A tryptophan set in a loop is the most distinctive residue of this site on a fascin domain-containing protein from Trichoderma. Around it lie lysine-rich loops and strands bearing tyrosines. The binder was a helical minibinder of 86 residues.

Target sequence: MSKIRYPEDTSSSPSMDTPSETTIQDTWDGRNYSVPWPGGVYRIFEKGTDNVIALKSRSLCLRDVAESHNGYDLWLCVEAHGYFGFFNPKSGTYLGHNGKRDEIYASAVKFKAWECFTPRSHPDGGYQLLTPYYESTLKVVSVADDGRSLVRRPHGTTLWEFEKVSNH

Starting binder: MSREEELAEIRRDLEELVSAYLAVYGPNGREEDVAEGVVRMFGPEAAEDPDLLRAFEEVLAERGGLSEEQRRRALAYLREAAREAQ

The predicted pose of the binder on its target:
Amino acid sequence: MSKIRYPEDTSSSPSMDTPSETTIQDTWDGRNYSVPWPGGVYRIFEKGTDNVIALKSRSLCLRDVAESHNGYDLWLCVEAHGYFGFFNPKSGTYLGHNGKRDEIYASAVKFKAWECFTPRSHPDGGYQLLTPYYESTLKVVSVADDGRSLVRRPHGTTLWEFEKVSNH
Amino acid sequence: MSREEELAEIRRDLEELVSAYLAVYGPNGREEDVAEGVVRMFGPEAAEDPDLLRAFEEVLAERGGLSEEQRRRALAYLREAAREAQ
Repeated sequence: MSKIRYPEDTSSSPSMDTPSETTIQDTWDGRNYSVPWPGGVYRIFEKGTDNVIALKSRSLCLRDVAESHNGYDLWLCVEAHGYFGFFNPKSGTYLGHNGKRDEIYASAVKFKAWECFTPRSHPDGGYQLLTPYYESTLKVVSVADDGRSLVRRPHGTTLWEFEKVSNH
Repeated sequence: MSREEELAEIRRDLEELVSAYLAVYGPNGREEDVAEGVVRMFGPEAAEDPDLLRAFEEVLAERGGLSEEQRRRALAYLREAAREAQ
């Protein structure tokens, strides 16, 4: 009586060929995008553009990366409370919000509840940036209607890419 | 906007603030962090608005599950944070 052969593919198929996924399909512009992780320093791009999250005159906005090289577009990823925070070493402040408005800015010197984020991988590549809203929901960090400001919304299509700065 | 509508908005804002702190910190949340958050949200004049203070205490009891002693402490921290914020 012949034995039933179980194909190796029954369970192992999901990770079938997981070469470094960060090397080819995410680099339309030649940049080294990676998974954001505590300890890394990143420029945070609006996916598909040359615009980065930056500070200009203490105001948080999207700026063309070519115009933001003074170090105000660099974000150190940190971890506390089960969330990631994004600290700007140049300003000494964290990405965050104040709970009362939907506006995102970077004026907090402490990493508290309003400076907590979770990157969530998206099937189209890149990440959503999520922030807590009430006990059981998350808001999505999005680009405001002006194309430059950041806001938190209950839903949105904005995706982010994290370019690791080689010298962290 | 009427005062009643204004107070309803204040209460909603306080509920979101307390809920965000609970989501991040869970049962280990600290009333001083929440109180500091109120000052960040409303400014230092929050400590002088008795309707706001009452709503804050009620939200802490309802959503935060804080004891009467913990709520008194939160109010004390709020006043301290307001003095420091000027």

All structures and outcomes described here were computed, and none was measured in a laboratory. Each trial edited the parent, the best design up to that point, and was compared with it.

## Trial 1: D33E and R63M

D33E in helix 2 and R63M in helix 4 together raised computed binding, and the variant became the parent. The starting design had no reliable placement on the target. Now E33 lay against target K112, while M63 rested on target Y134 and hydrogen-bonded to it through the backbone. Methionine plausibly suited the aromatic ring, but the trial could not apportion credit.

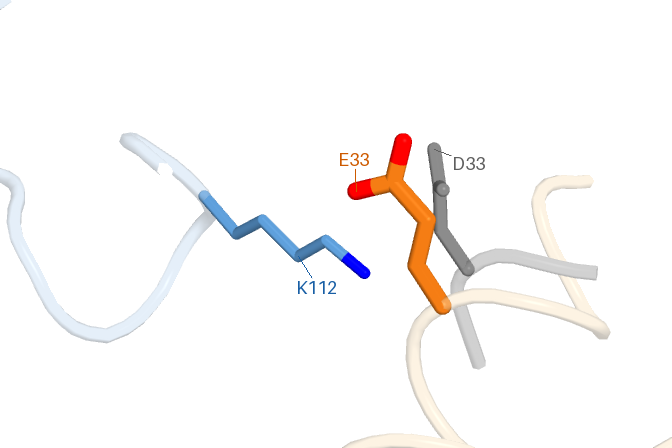
D33E beside target K112, with the old side chain gray, the new one orange and target residues blue. Throughout, dashed lines are the polar contacts of just the one model drawn; the text counts only contacts that most of the models share.

## Trial 2: E16D

E16D, in helix 1, gave a better predicted binder and was kept. The shorter acid lost its packing and hydrogen bond with target Y133 but retained salt bridges to target K139 and R152, still close to the like-charged D102. Elsewhere, binder F42 gained contact with target K100. Aspartate may have let the helix settle more closely while preserving the charge pairing.

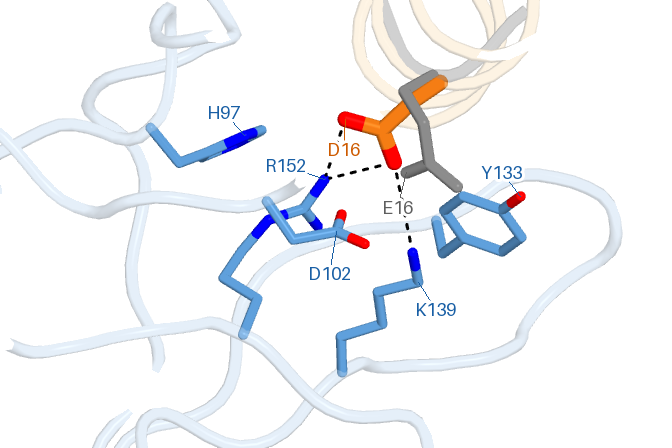
E16D with target H97, D102, Y133, K139 and R152.

## Trial 3: D13Q and A20F

With D13Q and A20F, both in helix 1, the design ranked far worse. Binder D13 had lain against target K100 and hydrogen-bonded to the backbone of R101, while binder A20 had only grazed target H97, A113, W114 and P132. The variant could not be placed with confidence. Either the lost charge or the added bulk might have been responsible.

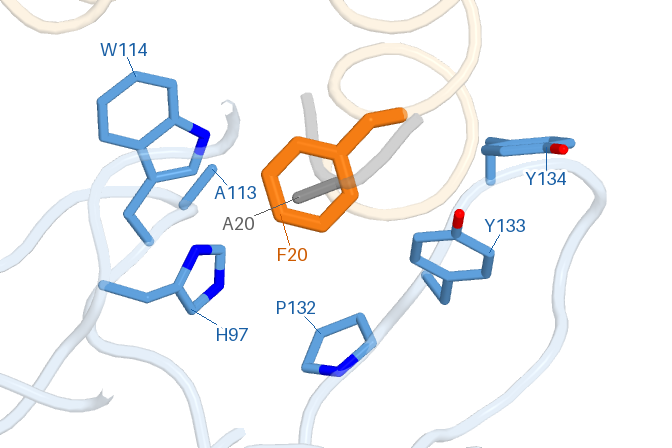
A20F with target H97, A113, W114, P132, Y133 and Y134.

## Trial 4: M63R

Computed binding fell sharply when M63R restored the original arginine in helix 4. The methionine had packed against target Y134 and formed a backbone hydrogen bond with it; with arginine, no dependable pose remained. This single reversal suggested that methionine had mattered in the first trial, perhaps because a neutral, hydrophobic side chain fitted there better than a charged one.

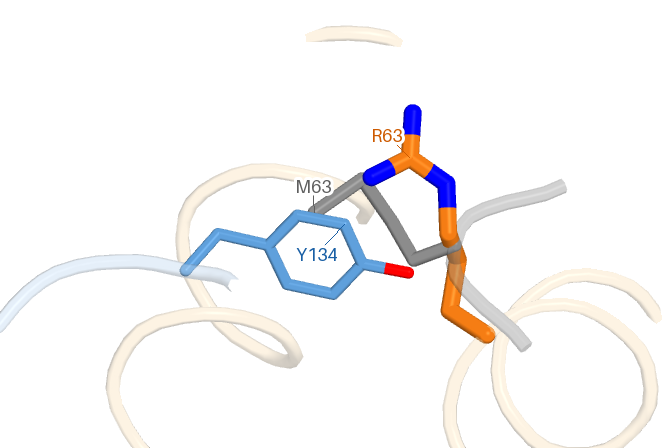
M63R beside target Y134.

## Trial 5: Y25L

Y25L, in helix 1, made a much poorer predicted binder. The tyrosine had rested against target H81 and A113 and hydrogen-bonded to the A113 backbone. Leucine offers neither a flat ring nor a hydroxyl, which may explain why the binder's position became uncertain.

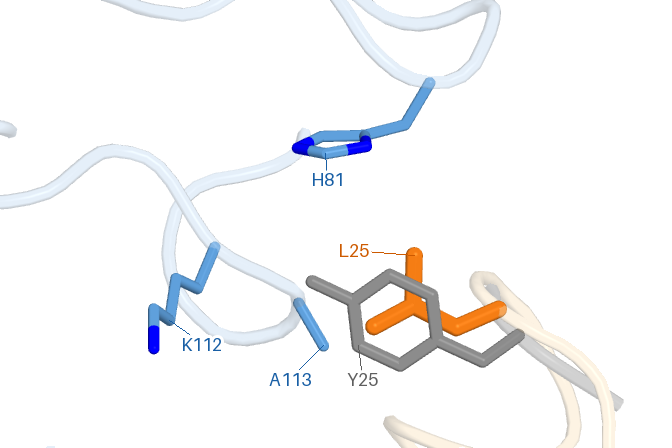
Y25L with target H81, K112 and A113.

## Trial 6: L17D and A20K

The helix 1 pair L17D and A20K ranked far below the parent. Binder L17 had packed against target W114, with a backbone hydrogen bond to it, and binder A20 had sat lightly against the same tryptophan. No convincing pose survived. Charges were probably costly on this largely nonpolar face, although the two effects could not be separated.

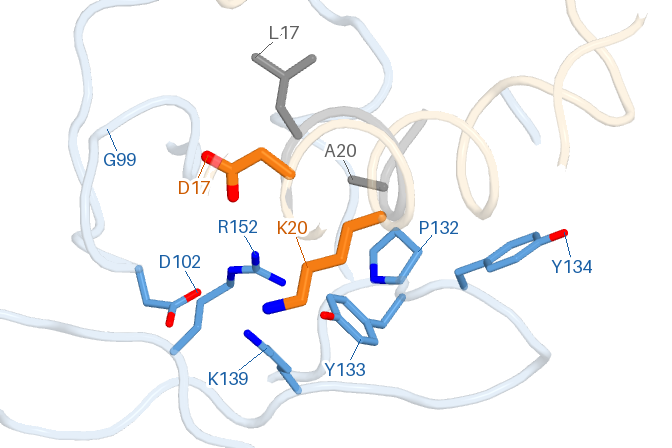
A20K and L17D laid onto the earlier pose, with target G99, D102, P132, Y133, Y134, K139 and R152.

## Trial 7: A20F

A20F alone sent computed binding steeply down. Alanine had just brushed target H97, A113, W114 and P132, whereas phenylalanine left no reliable pose. Those light contacts apparently reflected a tight space with little room to fill. This edit was enough to account for the third trial's outcome, leaving D13Q unresolved.

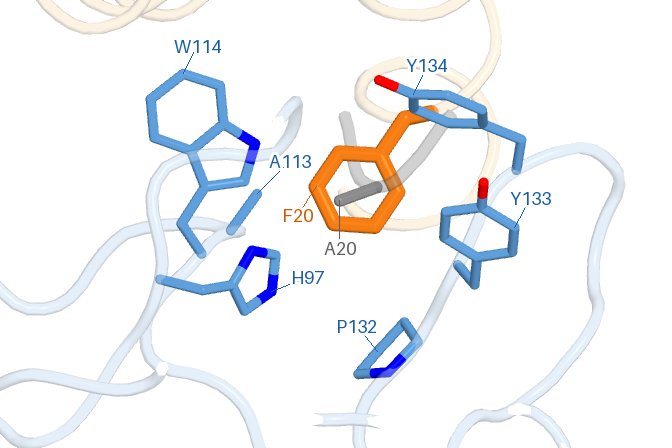
A20F among target H97, A113, W114, P132, Y133 and Y134.

## Trial 8: E33D

E33D returned the starting residue to helix 2, ranked better and was carried forward. Both acids packed against target K112 and formed a salt bridge with it, but binder E36 now also paired with target K110. The shorter side chain may have shifted the helix toward these lysines. Glutamate at position 33 was evidently dispensable in this parent.

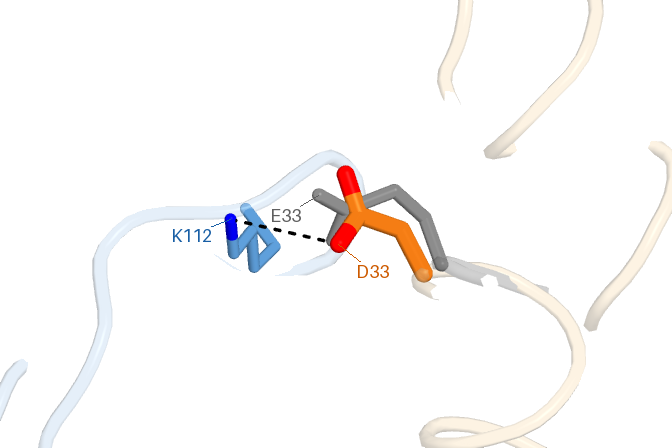
E33D beside target K112.

## Trial 9: R12E and D13Q

Combining R12E and D13Q in helix 1 yielded a poorer predicted binder. Position 12 made no lasting target contact with either side chain, and Q13 lay against target K100 as D13 had. The contacts did not explain the decline, though removing an acid near target K100 and R101 could have weakened their attraction.

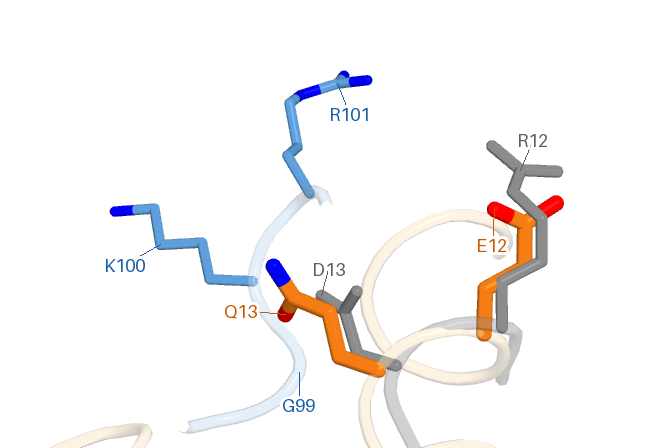
D13Q and R12E with target G99, K100 and R101.

## Trial 10: D13Q and L17Y

D13Q paired with L17Y lowered computed binding greatly. In the parent, these helix 1 residues had met target K100 and W114 respectively; the variant had no trustworthy placement. Tyrosine may have crowded the tryptophan, but the simultaneous loss of charge prevented a firm attribution.

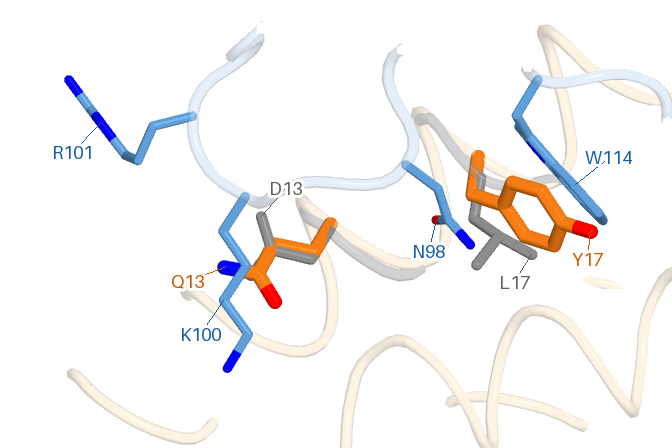
L17Y and D13Q laid onto the earlier pose, with target N98, K100, R101 and W114.

## Trial 11: D16W and L22Y

After D16W and L22Y, both in helix 1, the design ranked much worse. Binder D16 had formed salt bridges with target K139 and R152, and binder L22 had leaned on target Y134. The binder's placement was now uncertain. Tryptophan cannot form salt bridges, and both replacements added bulk, so either might have disrupted the fit.

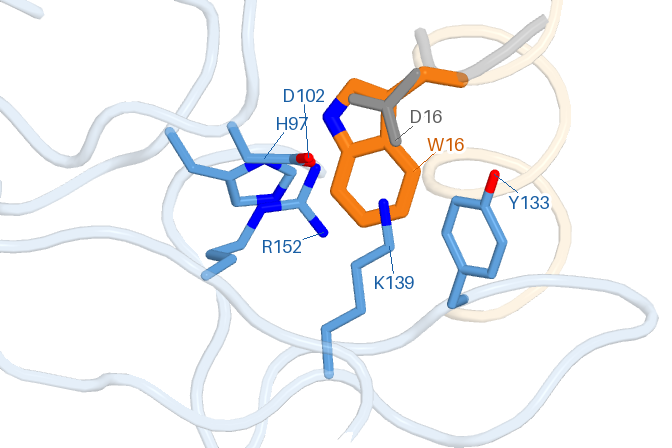
D16W laid onto the earlier pose, with target H97, D102, Y133, K139 and R152.

## Trial 12: A20F

Applied to the parent carrying D33, A20F again produced a far poorer predicted binder. Alanine's faint contacts with target H97, A113, W114 and P132 gave way to an unresolved pose, consistent with crowding.

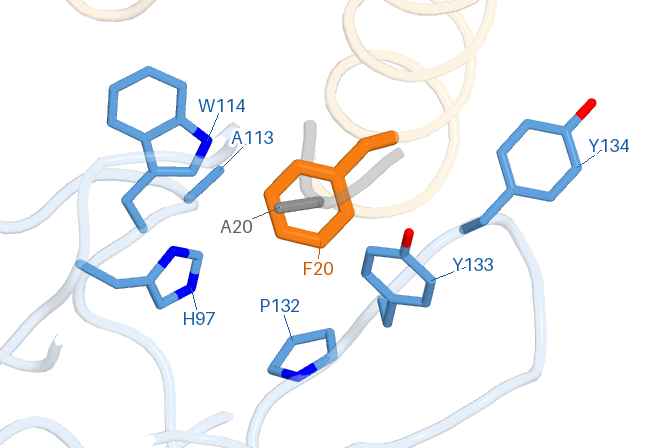
A20F and target residues H97, A113, W114, P132, Y133 and Y134.

## Trial 13: R12E and F42I

Computed binding went up with R12E in helix 1 and F42I in helix 2, and both were retained. Position 12 still had no persistent target contact, and I42 gave up the phenylalanine's contact with target K100. Meanwhile, binder D13 gained packing against target G99 and a salt bridge with R101. A more negative helix or a smaller residue at 42 might have eased the approach to this basic loop; neither edit was tested alone.

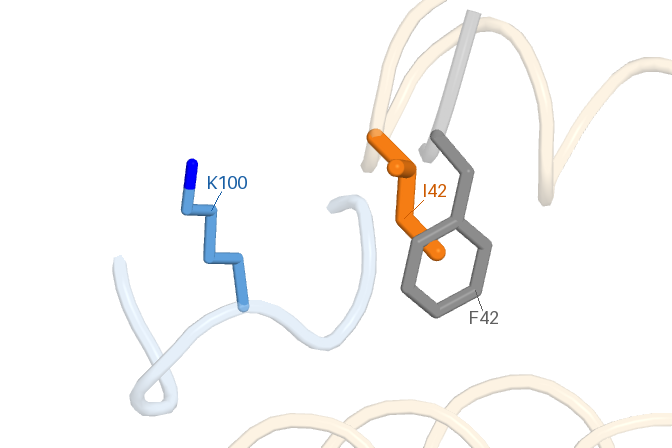
F42I beside target K100.

## Trial 14: A20F

In the new parent, A20F also ranked far worse. Alanine had still sat lightly against target H97, A113, W114 and P132, and the ring again left no credible pose. The intervening edits had apparently opened no room for it.

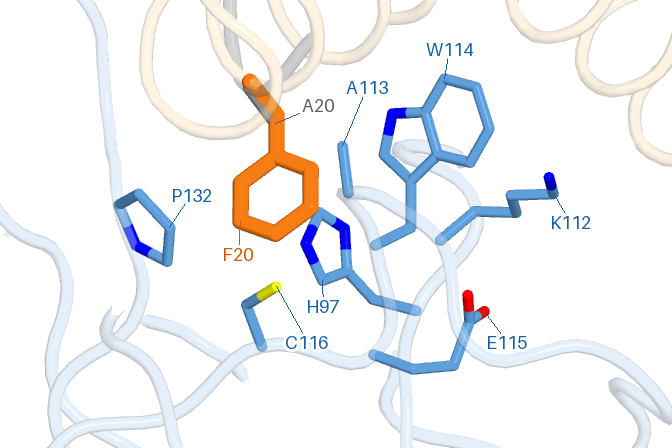
A20F laid onto the earlier pose, with target H97, K112, A113, W114, E115, C116 and P132.

## Trial 15: L17Y

L17Y by itself caused a large drop in computed binding. Leucine had provided packing and a backbone hydrogen bond with target W114, whereas tyrosine gave no dependable placement. Read alongside the aspartate variant, this suggested a need for a nonpolar side chain of moderate size.

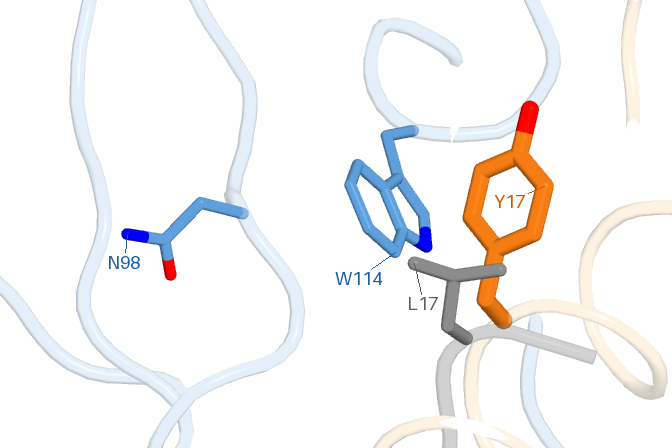
L17Y with target N98 and W114.

## Trial 16: Y25L

Y25L once more made a far poorer predicted binder. The tyrosine's packing on target H81 and A113 and its hydrogen bond to the A113 backbone were replaced by an uncertain pose. Hydrophobicity alone seemed insufficient here.

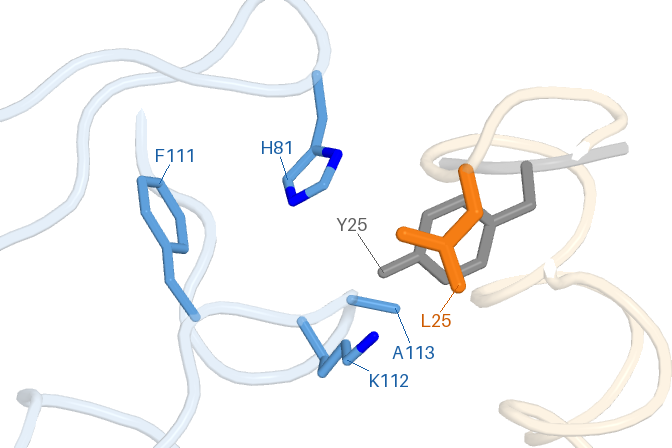
Y25L with target H81, F111, K112 and A113.

## The resulting design

The best design came from trial 13 and carried R12E, E16D, F42I and R63M. It ranked far better than the start, with a confidently predicted interface.

Final binder: MSREEELAEIREDLEDLVSAYLAVYGPNGREEDVAEGVVRMIGPEAAEDPDLLRAFEEVLAEMGGLSEEQRRRALAYLREAAREAQ

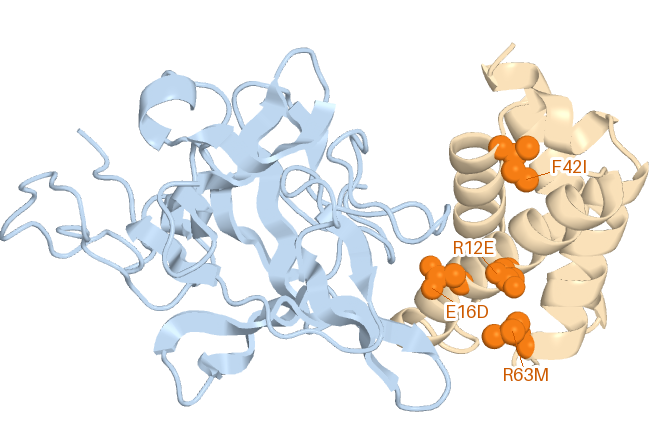
The final complex, with the target pale blue, the binder pale orange and side chains that differ from the start as orange spheres.

The predictions favored a closely fitting, largely nonpolar face on binder helix 1. L17 and Y21 lay against target W114, and L22 against Y134. Binder A23 and V24, never varied, covered the region around target P132. Position 20 favored a small alanine, and position 25 a tyrosine able to meet target H81 and the A113 backbone.

Around this face, the predictions favored binder acids opposite target bases: E9 and D13 at R101, D16 at K139 and R152, D33 at K112, and E36 at K110. Aspartate outranked glutamate at both 16 and 33. Binder R40 supplied the reverse pairing with target E115. Methionine was preferred at 63 when tested, although its Y134 contact was not among those of the final interface.

The predictions argued against bulk at binder position 20, tyrosine at 17, leucine at 25 and arginine at 63. Less certainly, because the evidence came from paired edits, they also disfavored charges at 17 and 20 and removal of the acids at 13 and 16.